The target is a Knr4/Smi1-like domain-containing protein, with the sequence: MEDVIEKLRELNEPVPVPLELPEEELLVEIEEELLIGIPAEFREFLLLVSDVVYGRLEPVTVTDPHSHTYLPEVAATAWDLGVPRELIPLCEDDGSYYCVAEDGEVVLWADGDLTDESWDSVWVWARDVWLES

The starting antibody Fv, numbered sequentially along each chain, is: VH: QVQLQESGPGLVKPSETLSLTCTVSGGSTSSSIVLYTWIRQSPGKGLEWIGHILNDGRRKYNPSLKSRLTISIDTSKTQFSLKLSSVTAADTAIYYCVRLTAPSFTEIWGQGTMVTVSS VL: DIQMTQSPSSLSASVGDRVTITCQASQDIGFNLNWYQQKPGKAPKLLIYDASRLMTGVPSRFSGSGSGTDFTFTISSLQPEDIATYFCQHLTIRGAAFGGGTKVEIK

In silico complex, binder last:
């Protein structure tokens, strides 16, 4: 996990307007708005690396309500398309959604249904999917 | 199955404290967000959210009632309560207790209890 | 403080008619809007949550749409058992508010 964080920090791409990391209070506000609890490892991911820009994938962010990656808006869209309400979107990818389950597992929703693909945590997903994108 | 039942006096004198209890029977859940809610309905105002308390103790109150309002829940989550101080005739209503479990959105209502504020 | 403005306050329609009720929030509430049905002498019953998601067992003639500030509830073909008052509700962990209600009658 620390290796993934260090790698993401190294690979973070310069952008004209840098993204910002949230504070814990903002994550509580997101949970209150969405009526859903953010799993512990996903909370850690948001606190530590949600400001990183890397590769093709753009994971959700929480600090800019106008961003296309803004978690409440990504979640509203995903749930309206049929992603189960119990799953929190981690990353949209060409109409598919990587999502975090209550137990912290990452799953892939594609073509209107859950696939068989899974990752034990957001950190495994970041290592095996995001960093390889 | 989960069931909710309101209890308390049906008649309260002006300026006194309205006190109601909701008894929750059936299972509880520790894995979901749970809102324990009071809602009232009066002839002149329709449905009015009074406030709620979460299973973790966080409280939110209707701003118009906040200064007179206390909502509490016991540690076993089998009872939660409403206290509304300094009541007037405007507080005459049917009072409902409600439990919402999220994110699955299971919502259970009590039958409602009529409370009249009259001298 | 979020206020919900619901219209119309009442309507009368024939069996089989399409019925539309609107609800407007005083500020952007995303999709955090519910629709309730209340028959006389009964507690309200939740029909739709998250603006558009039907509760289990709710007939498919009921639907909801909208996001942000403007929301619509539709009965595609009014049935006699749909005589009720309908309410919208904004709900989050931070609080809730109801619309004023719409009384639906059969003419």
């Amino acid at each position: 996990m620390e290796d993934v964080i260090e790698k993401l920090r190294e690979l973070n791409e310069p952008v004209p307007v840098p993204l910002e990391l949230p504070e814990e209070e903002l994550l509580v506000e997101i949970e209150e708005e969405l009526l859903i609890g953010i799993p512990a490892e996903f909370r850690e991911f948001l606190l530590l690396v949600s400001d990183v820009v890397y590769g093709r994938l753009e994971p959700v962010t929480v600090t800019d309500p106008h961003s296309h990656t803004y978690l409440p808006e990504v979640a509203a869209t995903a749930w309206d398309l049929g992603v189960p309400r119990e799953l929190i979107p981690l990353c949209e990818d060409d109409g598919s959604y990587y999502c975090v389950a209550e137990d912290g597992e990452v799953v892939l929703w594609a073509d209107g249904d859950l696939t068989d693909e899974s990752w034990d945590s957001v950190w495994v997903w970041a290592r095996d999917v995001w960093l390889e994108s | 199955q989960v069931q909710l039942q309101e209890s308390g006096p049906g008649l309260v004198k002006p300026s006194e404290t309205l006190s109601l209890t909701c008894t929750v029977s059936g299972g509880s859940t520790s894995s979901s967000i749970v809102l324990y809610t009071w809602i009232r309905q009066s002839p002149g105002k329709g449905l009015e959210w009074i406030g709620h308390i979460l299973n973790d103790g966080r409280r939110k109150y209707n701003p118009s009632l906040k200064s007179r309002l206390t909502i509490s829940i016991d540690t076993s989550k089998t009872q939660f309560s409403l206290k509304l101080s300094s009541v007037t005739a405007a507080d005459t209503a049917i009072y409902y207790c409600v439990r919402l479990t999220a994110p699955s959105f299971t919502e259970i209502w009590g039958q409602g209890t009529m409370v009249t504020v009259s001298s | 403080d979020i206020q919900m403005t619901q219209s119309p306050s009442s309507l009368s329609a024939s069996v089989g008619d399409r019925v539309t009720i609107t609800c407007q929030a005083s500020q952007d509430i995303g999709f955090n809007l519910n629709w309730y049905q209340q028959k006389p002498g009964k507690a309200p019953k939740l029909l739709i949550y998250d603006a558009s998601r039907l509760m289990t067992g709710v007939p498919s003639r009921f639907s909801g749409s909208g996001s942000g500030t403007d929301f619509t509830f539709t009965i595609s073909s009014l049935q006699p058992e749909d005589i009720a008052t309908y309410f919208c509700q904004h709900l989050t962990i931070r609080g809730a508010a109801f619309g004023g209600g719409t009384k639906v009658e059969i003419k």

All structures and binding outcomes here come from computational prediction, not from measurement.

The first mutant combines heavy Ala102 to Gly with light Arg53 to Asn, and its predicted binding outperforms the starting design. Gly102 only grazes target Leu35, which the alanine lay against. Asn53 keeps a hydrogen bond to the backbone of target Trp79, but gives up the arginine's packing there and its bond to target Val83. Meanwhile, heavy Ser104 gains contact with target Glu86, and light Thr92 with target Glu33. The smaller residues may let the loops settle closer, though neither can be credited alone. This mutant becomes the parent.

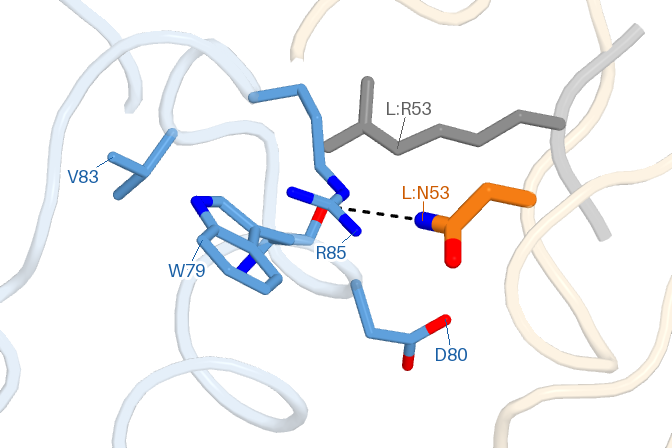
Light Arg53 to Asn, with the old side chain in gray, the new one in orange, and target Trp79, Asp80, Val83 and Arg85 in blue. In every panel, a dashed line is a polar contact in that particular model; only those that persist from model to model count as bonds in the text.

Heavy Ile33 to Phe with light Ile93 to Tyr is predicted to bind the target far worse, with no reliable bound structure. In the parent, the isoleucines both touch target Leu35, with heavy Ile33 also reaching Ile36 and light Ile93 making a backbone hydrogen bond to Glu32. Aromatic rings may be too bulky for this hydrophobic patch.

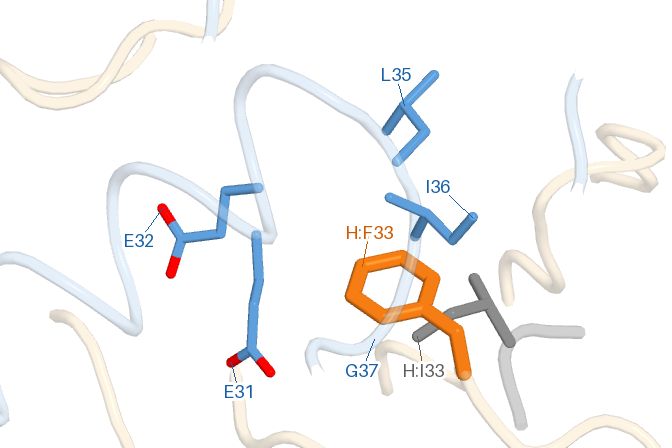
Heavy Ile33 to Phe near target Glu32, Leu35 and Ile36.

Bearing heavy Arg58 to Gly and heavy Pro103 to His, the antibody is expected to bind much less strongly, and its placement becomes uncertain. Glycine cannot replace the salt bridge from Arg58 to target Glu32, and histidine changes a CDR-H3 residue that rested on target Ile36, Arg85 and Glu86. Either could be responsible.

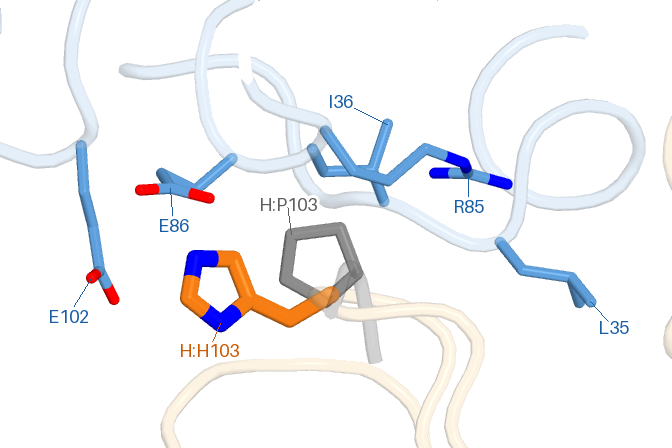
Heavy Pro103 to His near target Ile36, Arg85 and Glu86.

According to the prediction, heavy Pro103 to Ser with light Gly95 to Leu makes the antibody far worse at holding the target. Ser103 still touches target Ile36 and Glu86 and adds a backbone hydrogen bond to the latter, while light position 95 makes no lasting contact before or after. Other hydrogen bonds appear, but light Phe31 loses its packing on target Leu34 and Trp79. The new polar contacts apparently do not make up for it.

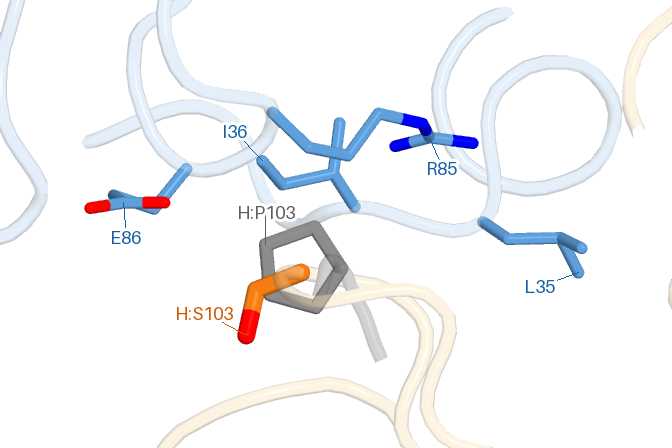
Heavy Pro103 to Ser near target Ile36, Arg85 and Glu86.

Introduced together, heavy Arg58 to Lys and light Ser52 to Gly are a major setback for predicted binding, leaving no dependable model of the complex. Glycine removes the hydroxyl that bonded to target Asp80. Lysine keeps the positive charge facing target Glu32, but it is shorter than arginine and may not reproduce the salt bridge.

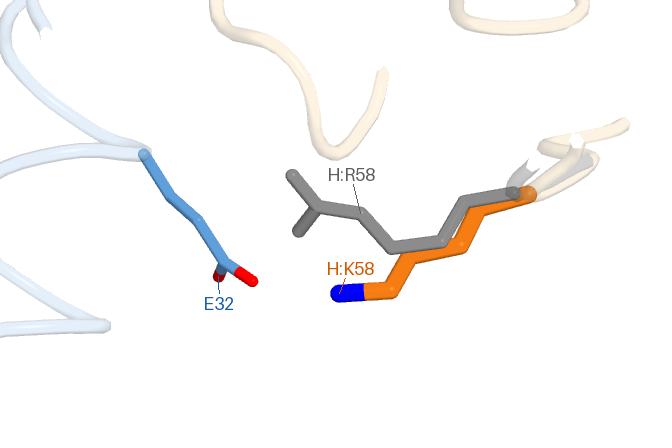
Heavy Arg58 to Lys beside target Glu32.

The mutant with heavy Ile33 to Tyr and light Thr92 to His falls far short of the parent in predicted binding, and its position on the target is unresolved. Both mutations put rings where branched side chains fitted, Ile33 against target Leu35 and Ile36, and Thr92 against target Glu33. Crowding is a plausible cause.

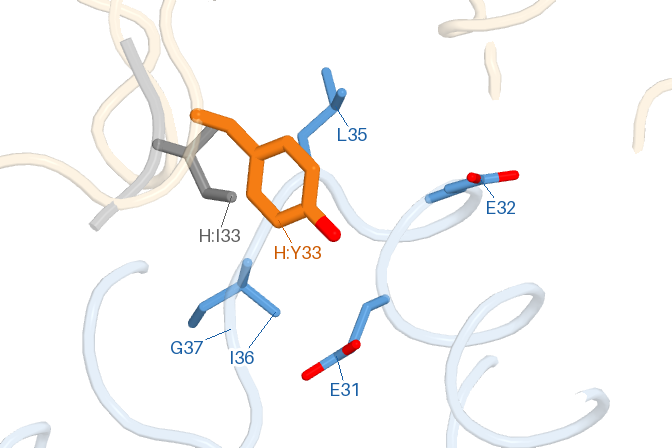
Heavy Ile33 to Tyr near target Glu32, Leu35 and Ile36.

Heavy Pro103 to Ser, on its own, makes the modelled binding far worse and yields no trustworthy bound structure. This mutation is therefore enough to do the damage. Proline restricts the backbone as well as packing on the target, so it probably holds CDR-H3 in a shape that suits the target loop carrying Arg85 and Glu86.

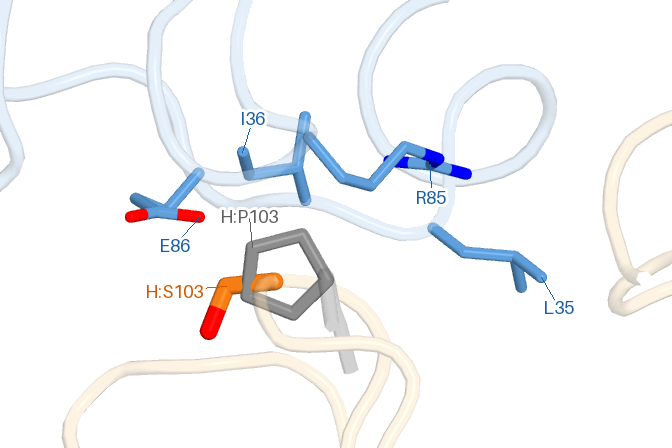
Heavy Pro103 to Ser alone, near target Ile36, Arg85 and Glu86.

With heavy Ile33 to Phe and light Tyr49 to Leu, the antibody is predicted to bind far more weakly, and it cannot be placed with confidence. Tyr49 belongs to the framework, yet it lies against target Arg85, and leucine lacks the flat aromatic face that suits an arginine. A ring at heavy position 33 is again suspect, though it has not been tested alone.

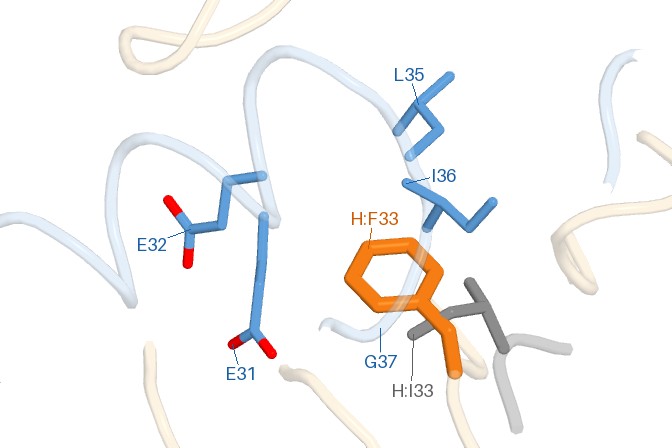
Heavy Ile33 to Phe, with target Leu35, Ile36 and Gly37 nearby.

Heavy Pro103 to Ser with light Asn32 to Lys leaves the antibody much worse at holding the target in the prediction, with no settled binding mode. Asn32 touched target Glu33 and hydrogen bonded to its backbone. A lysine might seem a good partner for that glutamate, but losing the proline is already so costly that little can be learned about it here.

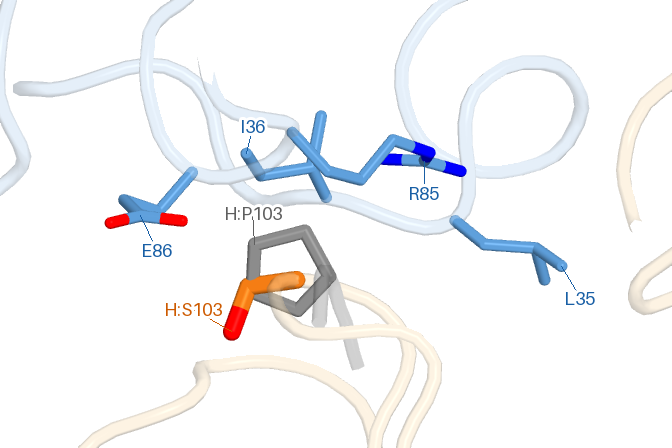
Heavy Pro103 to Ser, with target Leu35, Ile36, Arg85 and Glu86.

Light Asp50 to Gln with light Asn53 back to Arg is a large setback for computed binding, and the bound arrangement is unclear. Neutral glutamine cannot keep the salt bridge from Asp50 to target Arg85. Since arginine at position 53 could reach the backbone of target Trp79 in the starting design, the lost negative charge is the likelier cause.

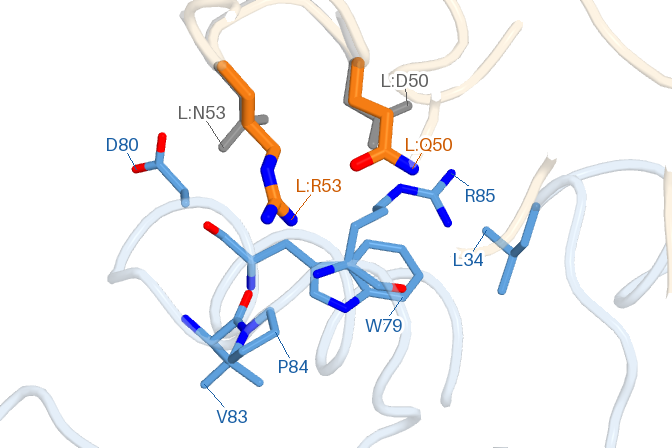
Light Asp50 to Gln and Asn53 to Arg, laid onto the parent's pose near target Trp79, Asp80 and Arg85.

The mutant carrying heavy Ser30 to Tyr and heavy Arg58 to His underperforms the parent by a wide predicted margin, without a credible bound structure. Ser30 only brushed target Glu102, whereas Arg58 paired with target Glu32. Histidine is short and mostly uncharged, so it is unlikely to stand in, although the bulky tyrosine could also contribute.

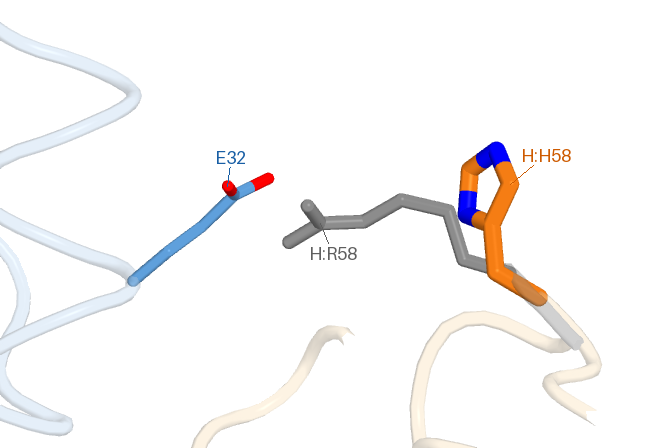
Heavy Arg58 to His beside target Glu32.

Heavy Val34 to Ile with light Gly30 to Arg is predicted to make the antibody bind better. Neither original residue had a steady contact with the target, and Ile34 still has none. Arg30, however, forms salt bridges with target Glu33 and Glu73, while heavy Ser104 loses its packing on target Glu86. Adding a long, positive side chain beside unused acidic groups probably explains the gain, though an indirect effect of Ile34 remains possible. Both mutations pass into the new parent.

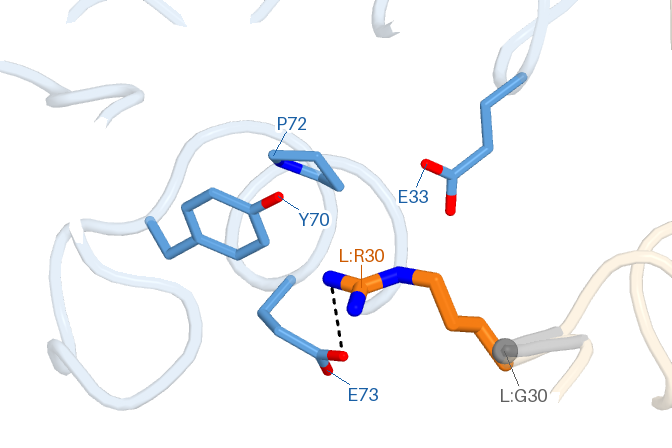
Light Gly30 to Arg near target Glu33, Tyr70, Pro72 and Glu73.

Bearing light Asn32 to Val alone, the antibody is expected to bind more strongly. The hydrogen bond to the backbone of target Glu33 disappears, valine makes only faint contact with target Glu33 and Leu34, and heavy Pro103 no longer packs on target Ile36. These contacts do not explain the improvement, although valine may be easier to bury than a polar amide. This mutant becomes the parent.

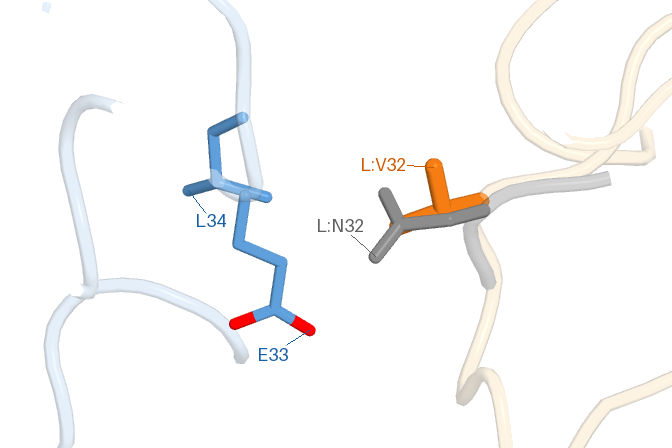
Light Asn32 to Val beside target Glu33 and Leu34.

In the model, heavy Pro103 to Ser with light Arg94 to Leu makes the antibody far worse at holding the target. Ser103 retains the proline's contacts with target Arg85 and Glu86 and adds a backbone hydrogen bond to target Leu35. Leu94, though, hardly reaches target Glu32, where the arginine made a salt bridge. The lost charge pair may compound the cost of a looser CDR-H3.

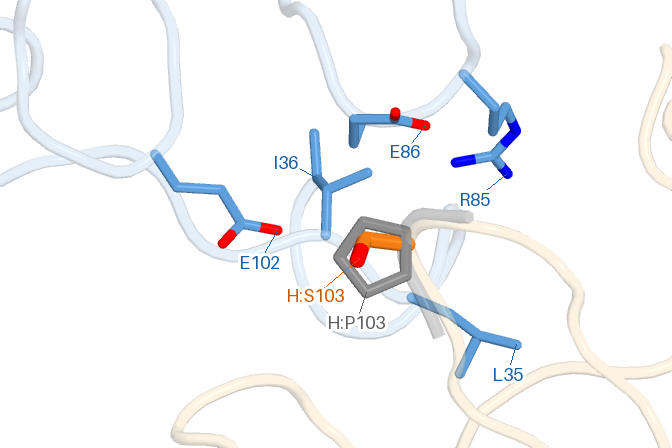
Heavy Pro103 to Ser near target Leu35, Arg85, Glu86 and Glu102.

Introduced alone, heavy Ser104 to Thr is a roughly neutral change for predicted binding. Threonine packs on target Glu86, which serine only skimmed. Heavy Pro103 regains target Ile36 and light Val32 sits closer to target Glu33, but light Leu91 loses target Leu35. The gains and loss seem to cancel, and the parent keeps its serine.

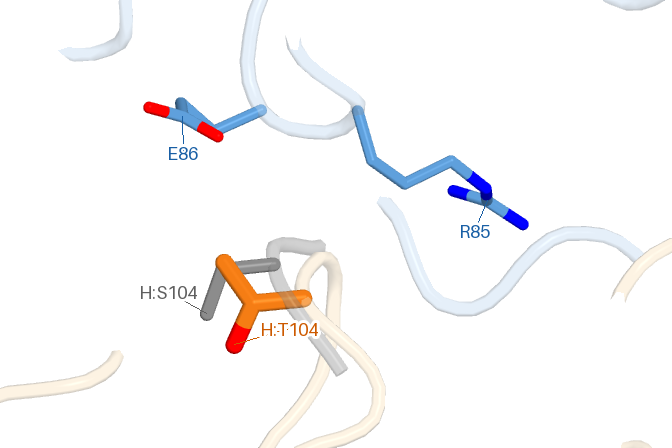
Heavy Ser104 to Thr beside target Arg85 and Glu86.

The mutant pairing heavy Pro103 to Ser with heavy Ser104 to Thr trails far behind the parent in predicted binding. Both new residues touch target Glu86, and Ser103 bonds to its backbone, but heavy Ile33 loses target Ile36. Because the threonine was neutral alone, the missing proline is the probable cause.

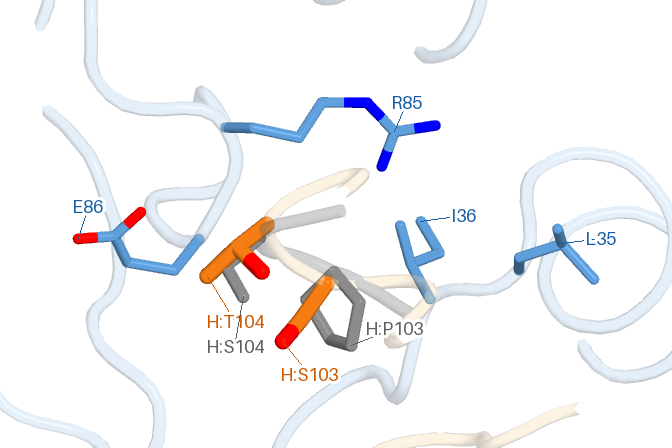
Heavy Pro103 to Ser and Ser104 to Thr near target Ile36, Arg85 and Glu86.

The best design overall carries heavy Val34 to Ile and Ala102 to Gly, with light Gly30 to Arg, Asn32 to Val and Arg53 to Asn. It has a confidently modelled interface and is predicted to bind far better than the starting design. Its sequence is: VH: QVQLQESGPGLVKPSETLSLTCTVSGGSTSSSIILYTWIRQSPGKGLEWIGHILNDGRRKYNPSLKSRLTISIDTSKTQFSLKLSSVTAADTAIYYCVRLTGPSFTEIWGQGTMVTVSS VL: DIQMTQSPSSLSASVGDRVTITCQASQDIRFVLNWYQQKPGKAPKLLIYDASNLMTGVPSRFSGSGSGTDFTFTISSLQPEDIATYFCQHLTIRGAAFGGGTKVEIK

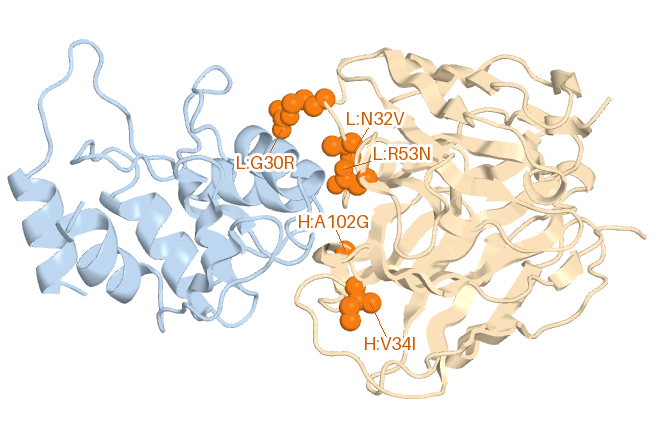
The final complex, with the target in pale blue, the antibody in pale orange and the mutated side chains as orange spheres.

Against this target, the predictions favor a hydrophobic core bordered by matched charges. Target Leu35 is covered by heavy Ile33 and Phe105 and light Leu91 and Ile93, while light Phe31 lies on target Leu34, Ala76 and Trp79. Arginines suit the acidic helix, with heavy Arg58 and light Arg94 meeting target Glu32, and light Arg30 meeting target Glu33. Target Arg85 takes a negative charge from light Asp50 and aromatic packing from light Tyr49 and heavy Phe105. Small polar residues at light positions 52 and 53 serve target Asp80 and the backbone of Trp79, and valine is preferred to asparagine at light position 32.

The clearest thing to avoid is replacing heavy Pro103, even when serine offers extra hydrogen bonds. The predictions also discourage aromatic rings at heavy position 33 and swapping out the residues that form salt bridges, although those mutations were only tested in combination with others.